# Side-chain chemistry at a helical binding site on flagellar FliJ

A helix offers a binder no deep pocket, only a narrow surface on which greasy and charged side chains alternate. The chemical problem is to cover the leucines, isoleucines and phenylalanine of such a surface while accommodating the glutamates, lysines and arginine between them. Here the target is the flagellar protein FliJ from Alphaproteobacteria, and the binder is a 64-residue miniprotein. Every structure and outcome below is computed, and none is measured.

Target sequence: MKNIDLLIELNKSILEEKRRELGLFLNEETSLENQIVFLDNDLIKEQNFSKLNIESIFYYDNYARSVSLKRRDLEQKLSQIRQIIFKSRELVNEAYLELRKFEITKENADKKEKIEISRQEQVRLDDISINMFLRNANGH

Starting binder sequence: MFKEIFEELIKEPERRIKELQKRLEKVIEDDGGEDDDEKEELIELIEELIEFFERRAKEAFEEI

Co-folded model of the target and the binder:
Amino acid sequence: MKNIDLLIELNKSILEEKRRELGLFLNEETSLENQIVFLDNDLIKEQNFSKLNIESIFYYDNYARSVSLKRRDLEQKLSQIRQIIFKSRELVNEAYLELRKFEITKENADKKEKIEISRQEQVRLDDISINMFLRNANGH
Amino acid sequence: MFKEIFEELIKEPERRIKELQKRLEKVIEDDGGEDDDEKEELIELIEELIEFFERRAKEAFEEI
């Protein structure tokens, strides 16, 4: 069973690496989401300041257009990272199932060995009982 | 596009390759430990892990 233990170690390493990769993509998704929230909040603050004078209104219009373009860029990046996350989750699931395949194979082999050891012990116990019977029969 | 993330992705495979190469050297040097079939199986699996991490590093570099 040492070969199966090595396959388990191999597949654990593969799964752990794919989970690490997914974690980096999830962190980027959160970063992009936070950037959108911060951008939206800044726009609200600038809108409130634009009510103070006419020059502020012209500045706000230019700023709001700039924000719209940046927000679109962030949303495109967010869509891209979510596609990568979806694929990465599939790869993690595939790696997990591959690991489980080898773990179940090992569990079944260990169970079969335990049953065989129990059968061998029963044969030994039966031999003891037969020998005790034969001794008693000879003794009367 | 996501250059910084893929640059970060390369670091762990490179680290694991170095560790696996050291482990491979120790397995090759251990003449008194295991039978030859088990030693060869371990060498093959370590080499498979090295190849996996080399592929991961190459793939991440290509995304940069």

In the starting model, the binder's F2 lies against target E28, K77, Q80, I81 and I84. Its first helix covers target R20, E21, L24 and F25 and reaches back to target E9, while its second runs from target K2 to E21. Each mutant is made from, and compared with, the best design so far, called the working design. Edits always refer to binder positions.

## 1. F52→Y and R56→T

This pair is predicted to weaken binding greatly, and the mutant cannot be placed reliably on the target. In the working design, F52 rests on target I14 and E17, and R56 forms a salt bridge with target E21. Tyrosine adds a hydroxyl that may be costly to bury, while threonine lacks arginine's charge and reach. Either could be responsible.

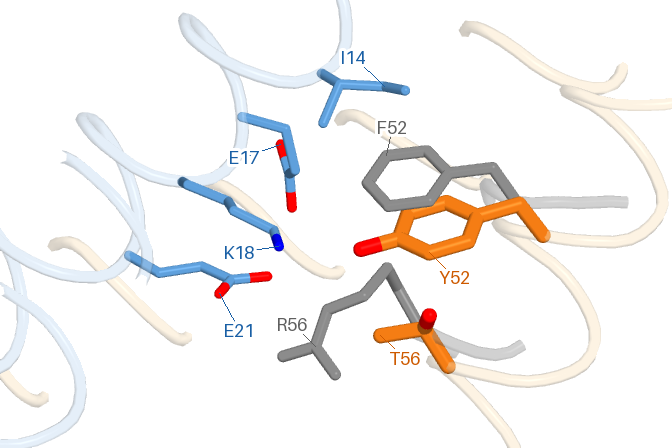
F52→Y and R56→T overlaid on the earlier pose near target I14, E17, K18 and E21, with old side chains gray, new ones orange and target residues blue. The close-ups each come from a single predicted structure, whose polar contacts are dashed; the text goes by what most predictions agree on, which may be fewer bonds.

## 2. P13→A and L49→S

Predicted binding is much weaker, with no dependable binding mode. P13 only grazes target E17 and R20, whereas L49 covers target L10. A small, polar serine would probably leave that leucine exposed, although removing proline may also reshape the first helix.

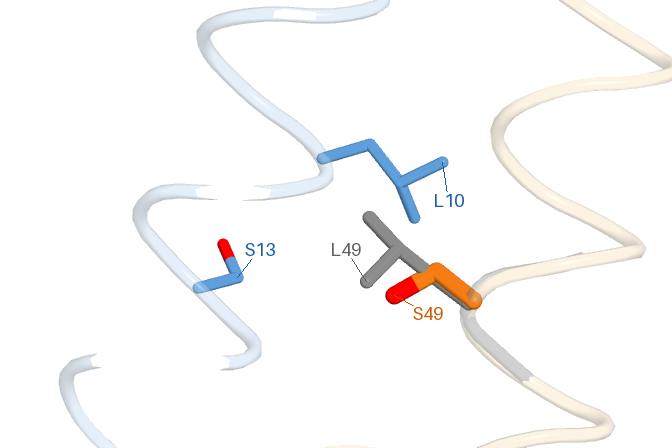
L49→S overlaid on the earlier pose beside target L10 and S13.

## 3. K26→A

The mutant is expected to be a far weaker binder, and its position on the target becomes uncertain. K26, in the first helix, makes no lasting contact with FliJ, so the contacts do not explain the result.

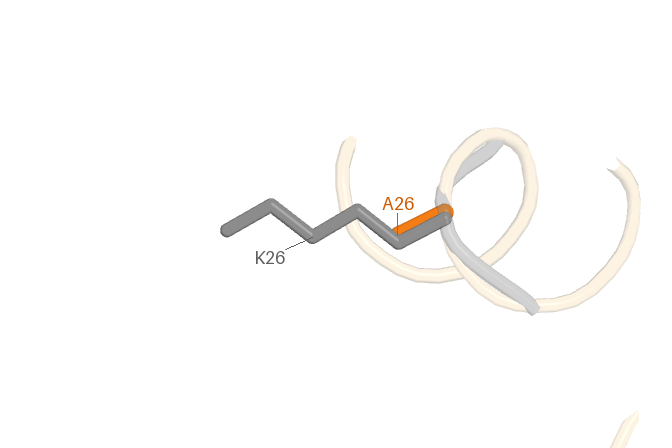
K26→A overlaid on the earlier pose, with no target residue close enough to show.

## 4. F6→D

This edit is predicted to be very harmful, leaving no well-defined complex. Binder F6 lies against target F25, pairing two nonpolar rings. Aspartate is short and charged, so it presumably gives up that packing and resists burial there.

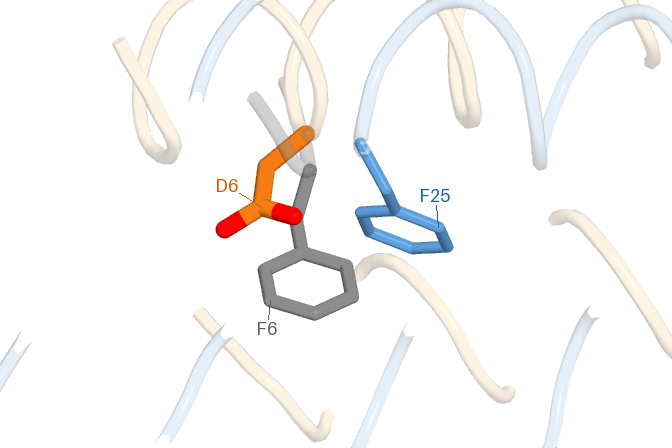
F6→D overlaid on the earlier pose beside target F25.

## 5. E47→R

The modelled interface improves, and the mutant becomes the working design. Neither glutamate nor arginine at this position in the second helix touches the target consistently. The charge reversal might relieve repulsion within a very acidic stretch of the binder, but no target contact accounts for the gain.

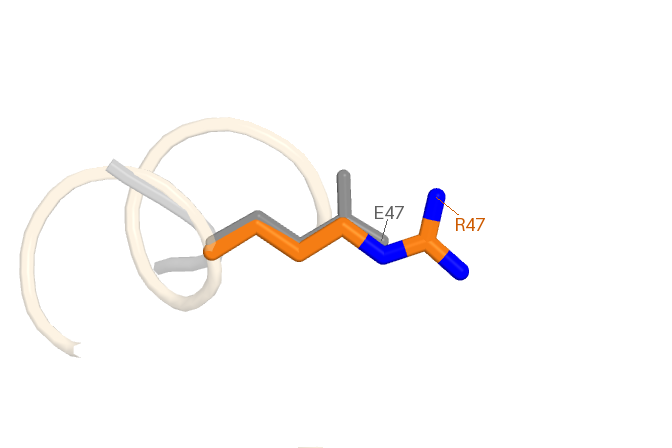
E47→R, with no target residue near enough to appear.

## 6. E12→S and E38→Q

Together these edits are predicted to weaken binding sharply, and no credible arrangement emerges. Binder E12 leans on target R20, while E38 both packs against target K2 and forms a salt bridge with it. Each edit removes a negative charge beside a positive one, a plausible cost that cannot be divided between them.

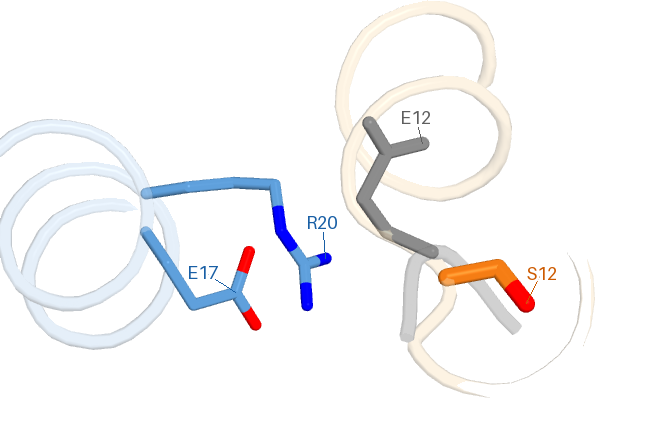
E12→S overlaid on the earlier pose near target E17 and R20.

## 7. E38→H

The modelled interface deteriorates severely, to the point that the binder's placement is unclear. This time position 38 changes alone. Histidine, like glutamine, offers no negative charge to target K2, which suggests that an acid matters at this end of the second helix.

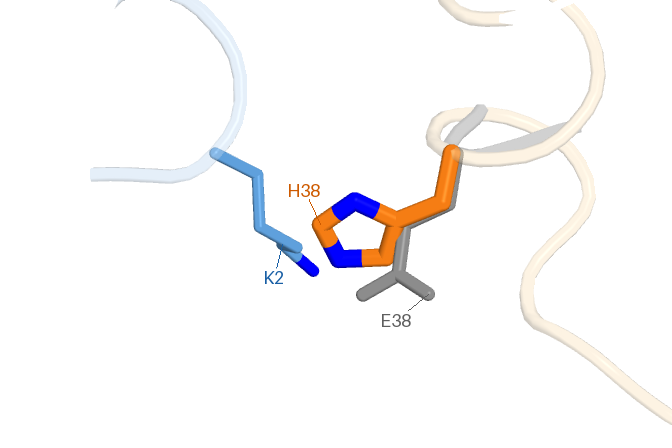
E38→H overlaid on the earlier pose beside target K2.

## 8. L45→H and L49→F

A much weaker binder is expected, with no trustworthy docking. Binder L45 covers target L6 and L10, and L49 shares target L10. Both edits replace a leucine with a flat ring, a polar one in the case of histidine, and either may fit this aliphatic patch poorly.

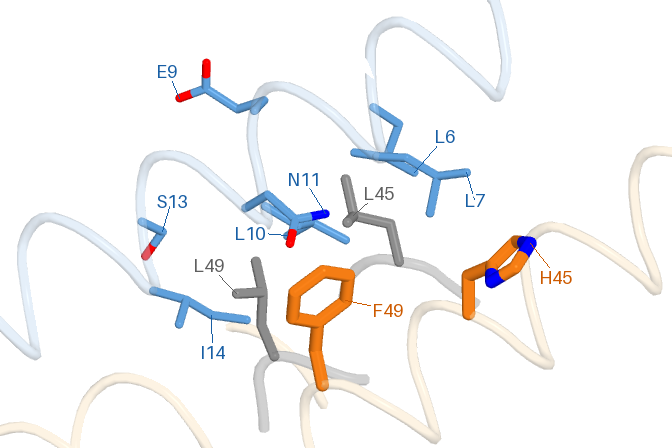
L45→H and L49→F near target L6, L7, E9, L10, S13 and I14.

## 9. F6→M and R23→K

Predicted binding is far weaker, and the model settles on no clear complex. These edits look conservative, but methionine lacks the ring that binder F6 sets against target F25. Lysine keeps the charge of R23 yet loses the longer, forked group that bridges to target E9. Shape may therefore matter at one position or both.

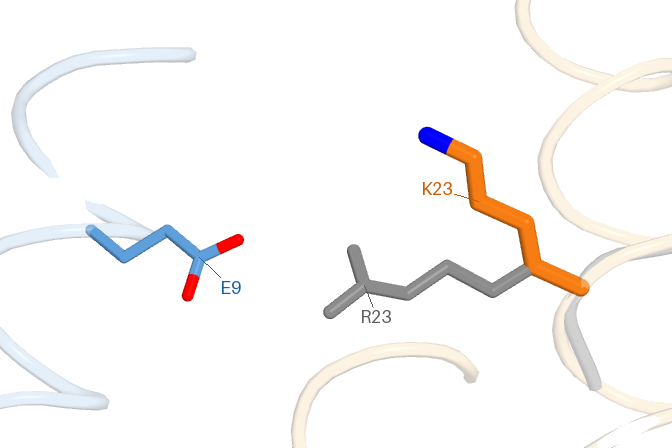
R23→K overlaid on the earlier pose beside target E9.

## 10. E8→K and E41→H

The combination is predicted to be highly harmful, with the binding mode left unresolved. Binder E8 rests on target L24, and E41 just brushes target N3 and L6. Lysine might be repelled by nearby target R20, but these modest contacts do not identify a cause.

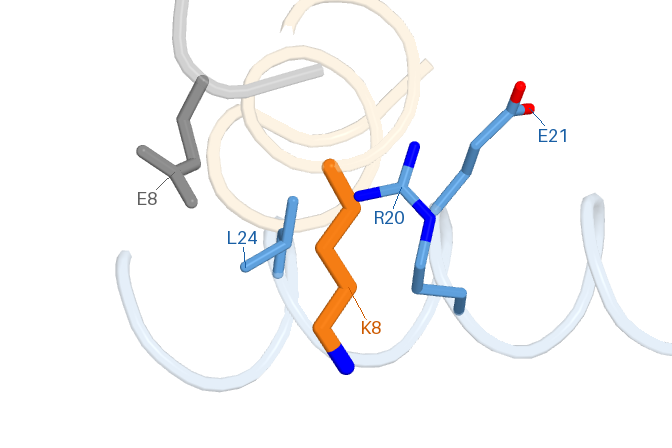
E8→K overlaid on the earlier pose near target R20, E21 and L24.

## 11. L9→I and I46→L

These edits are predicted to strengthen binding, and both join R47 in the working design. Binder I9 keeps the backbone hydrogen bond to target R20 and the packing on target E21 and F25, but loses leucine's contact with target L24. Position 46 has no persistent target contact before or after. The gain may reflect a subtler fit or better packing within the binder, and neither edit can be credited alone.

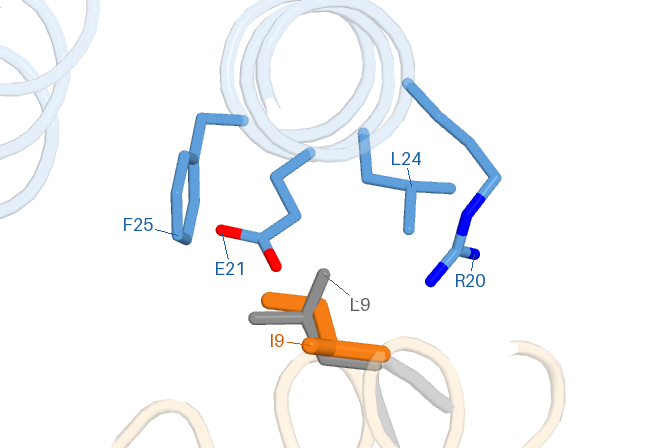
L9→I among target R20, E21, L24 and F25.

## 12. R16→E and L45→I

The modelled interface deteriorates drastically, and no reliable placement remains. Binder R16 has only a glancing contact with target S13, while L45 sits on target L6, E9 and L10. A glutamate at 16 could be repelled by the target's acidic residues, and isoleucine moves a branch closer to the backbone at 45. The two effects cannot be separated here.

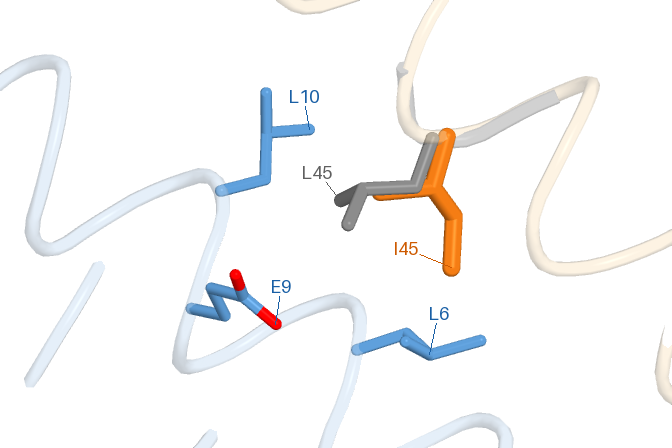
L45→I overlaid on the earlier pose near target L6, E9 and L10.

## 13. E41→M and F52→I

This mutant is expected to be a much weaker binder and finds no convincing position. Methionine removes a polar neighbor of target N3, and isoleucine removes the broad ring covering target I14 and E17. As with tyrosine, a second edit obscures the role of position 52.

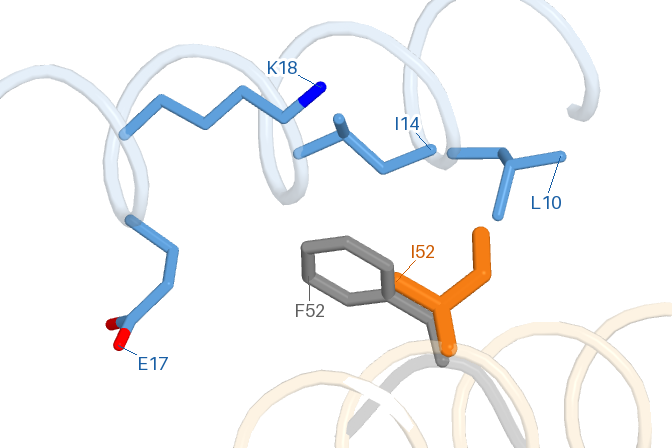
F52→I overlaid on the earlier pose near target L10, I14, E17 and K18.

## 14. P13→N

Predicted binding is essentially unchanged, so the working design keeps proline. Asparagine turns the packing against target E17 into a hydrogen bond. Elsewhere, binder R56 gains packing on target E21, while I9 loses its backbone hydrogen bond to target R20. These changes appear to offset one another, and proline is evidently not indispensable in the model.

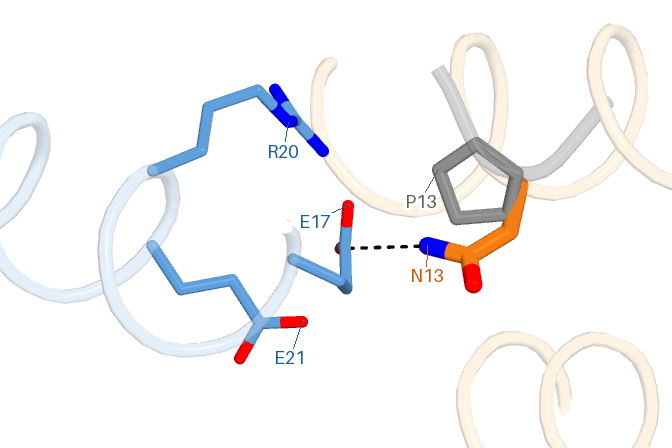
P13→N near target E17, R20 and E21.

## 15. I9→V and L49→Q

The pair is predicted to weaken binding heavily, leaving the complex ill defined. Valine is one carbon shorter than binder I9 and may cover target E21 and F25 less well. Glutamine puts a polar amide where L49 meets target L10. Both plausibly reduce nonpolar packing.

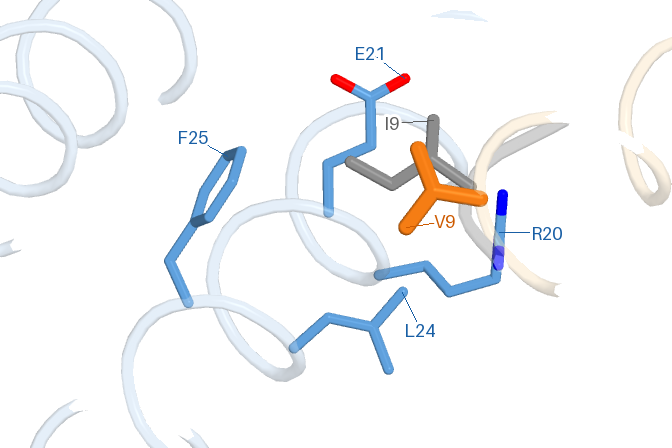
I9→V overlaid on the earlier pose near target R20, E21, L24 and F25.

## 16. I9→P and L49→H

These edits are predicted to be severely harmful, and the binder's location becomes doubtful. Proline could distort the first helix just where its backbone bonds to target R20. Histidine brings a polar ring to target L10. Either would be a reasonable explanation.

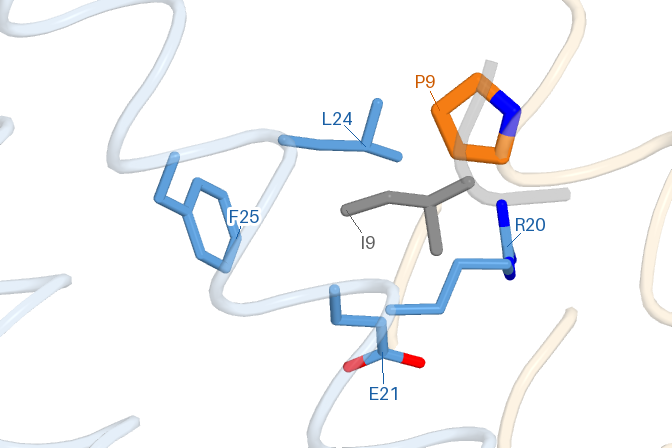
I9→P overlaid on the earlier pose near target R20, E21, L24 and F25.

## 17. L42→N and L45→I

Predicted binding is stronger, and both edits enter the working design. Where binder L42 scarcely reached target L6, N42 packs against it and forms hydrogen bonds with target N3 and the backbone of target M1. A small amide seems well suited to this exposed chain end. Binder I45 retains target L6 and L10 and exchanges target E9 for L7, a more nonpolar partner. Nearby, binder L46 now meets target L6, and L49 adds target S13.

Neither edit is tested alone. Since L45→I also appears in mutant 12, that loss probably reflects R16→E or a need for N42 alongside the isoleucine.

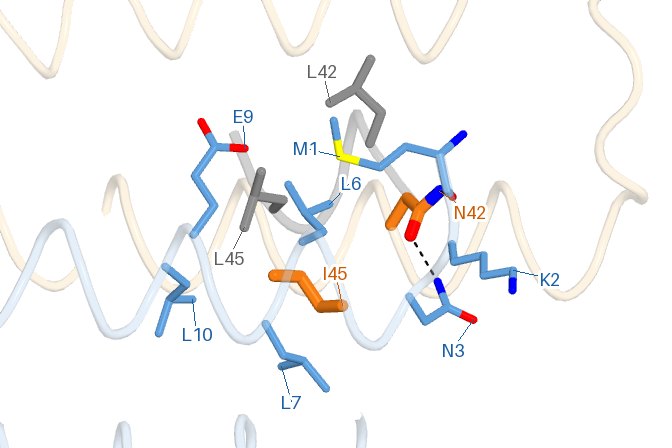
L42→N and L45→I near target M1, K2, N3, L6, L7, E9 and L10.

## 18. E34→M and L49→G

A far weaker binder is expected, with no secure fit to the target. Binder E34, in the loop between helices, hardly reaches target M1, while L49 covers target L10 and S13. Glycine removes that side chain and tends to destabilize helices, making it the likelier, though unproven, cause.

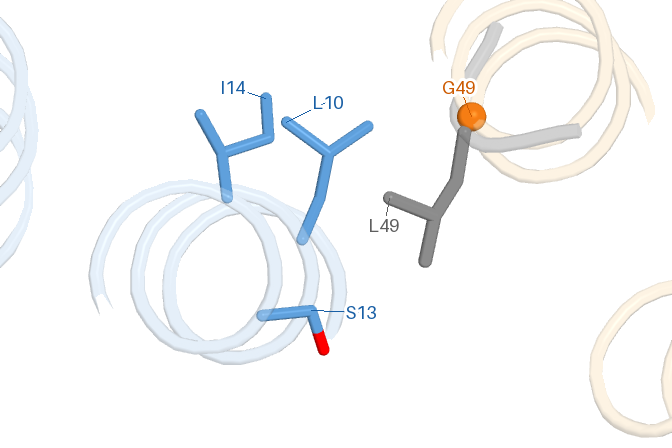
L49→G overlaid on the earlier pose near target L10, S13 and I14.

## The resulting design and what FliJ wants

The best design overall is mutant 17, which carries L9→I, L42→N, L45→I, I46→L and E47→R. Its interface is modelled with confidence, and its predicted binding is far stronger than that of the starting design.

Final binder sequence: MFKEIFEEIIKEPERRIKELQKRLEKVIEDDGGEDDDEKEENIEILRELIEFFERRAKEAFEEI

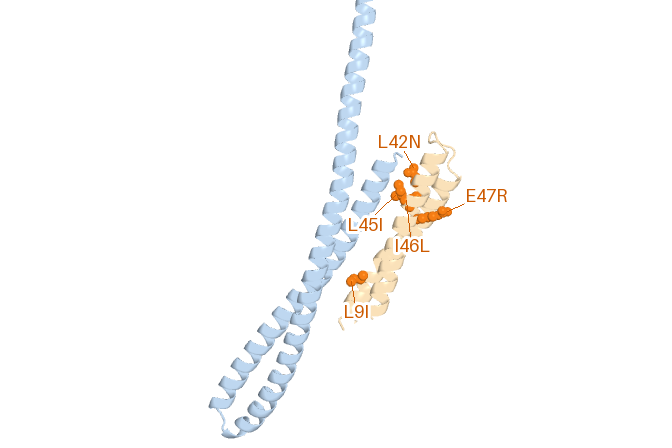
The final complex, with the target pale blue, the binder pale orange and the side chains that differ from the start as orange spheres.

The predictions favor two nonpolar patches on the binder. In one, F6, I5 and I9 gather around target F25, with F2 extending toward target I81 and I84, although F2 and I5 are never varied. In the other, I45, L46, L49 and F52 cover target L6, L7, L10 and I14. The favored side chains are aromatic at 6 and 52 and sizeable aliphatic ones at 9, 45 and 49. Every mutant that replaces L49 fares much worse in the predictions, though each carries a second edit.

Around these patches, the models favor matched polar groups: binder R23 and R56 opposite target E9 and E21, binder E12 beside target R20, and binder N42 bonding to the target's N terminus. An acid is also favored at binder position 38, although in the final model its contact is a backbone hydrogen bond with target N3 in place of the salt bridge to target K2. Binder position 13 accepts proline or asparagine.

The predictions argue against shrinking the nonpolar anchors, putting charge against target F25 or stripping the binder's paired charges. They also favor keeping K26 and R47 on the binder, so a position away from the target should not be assumed free to change.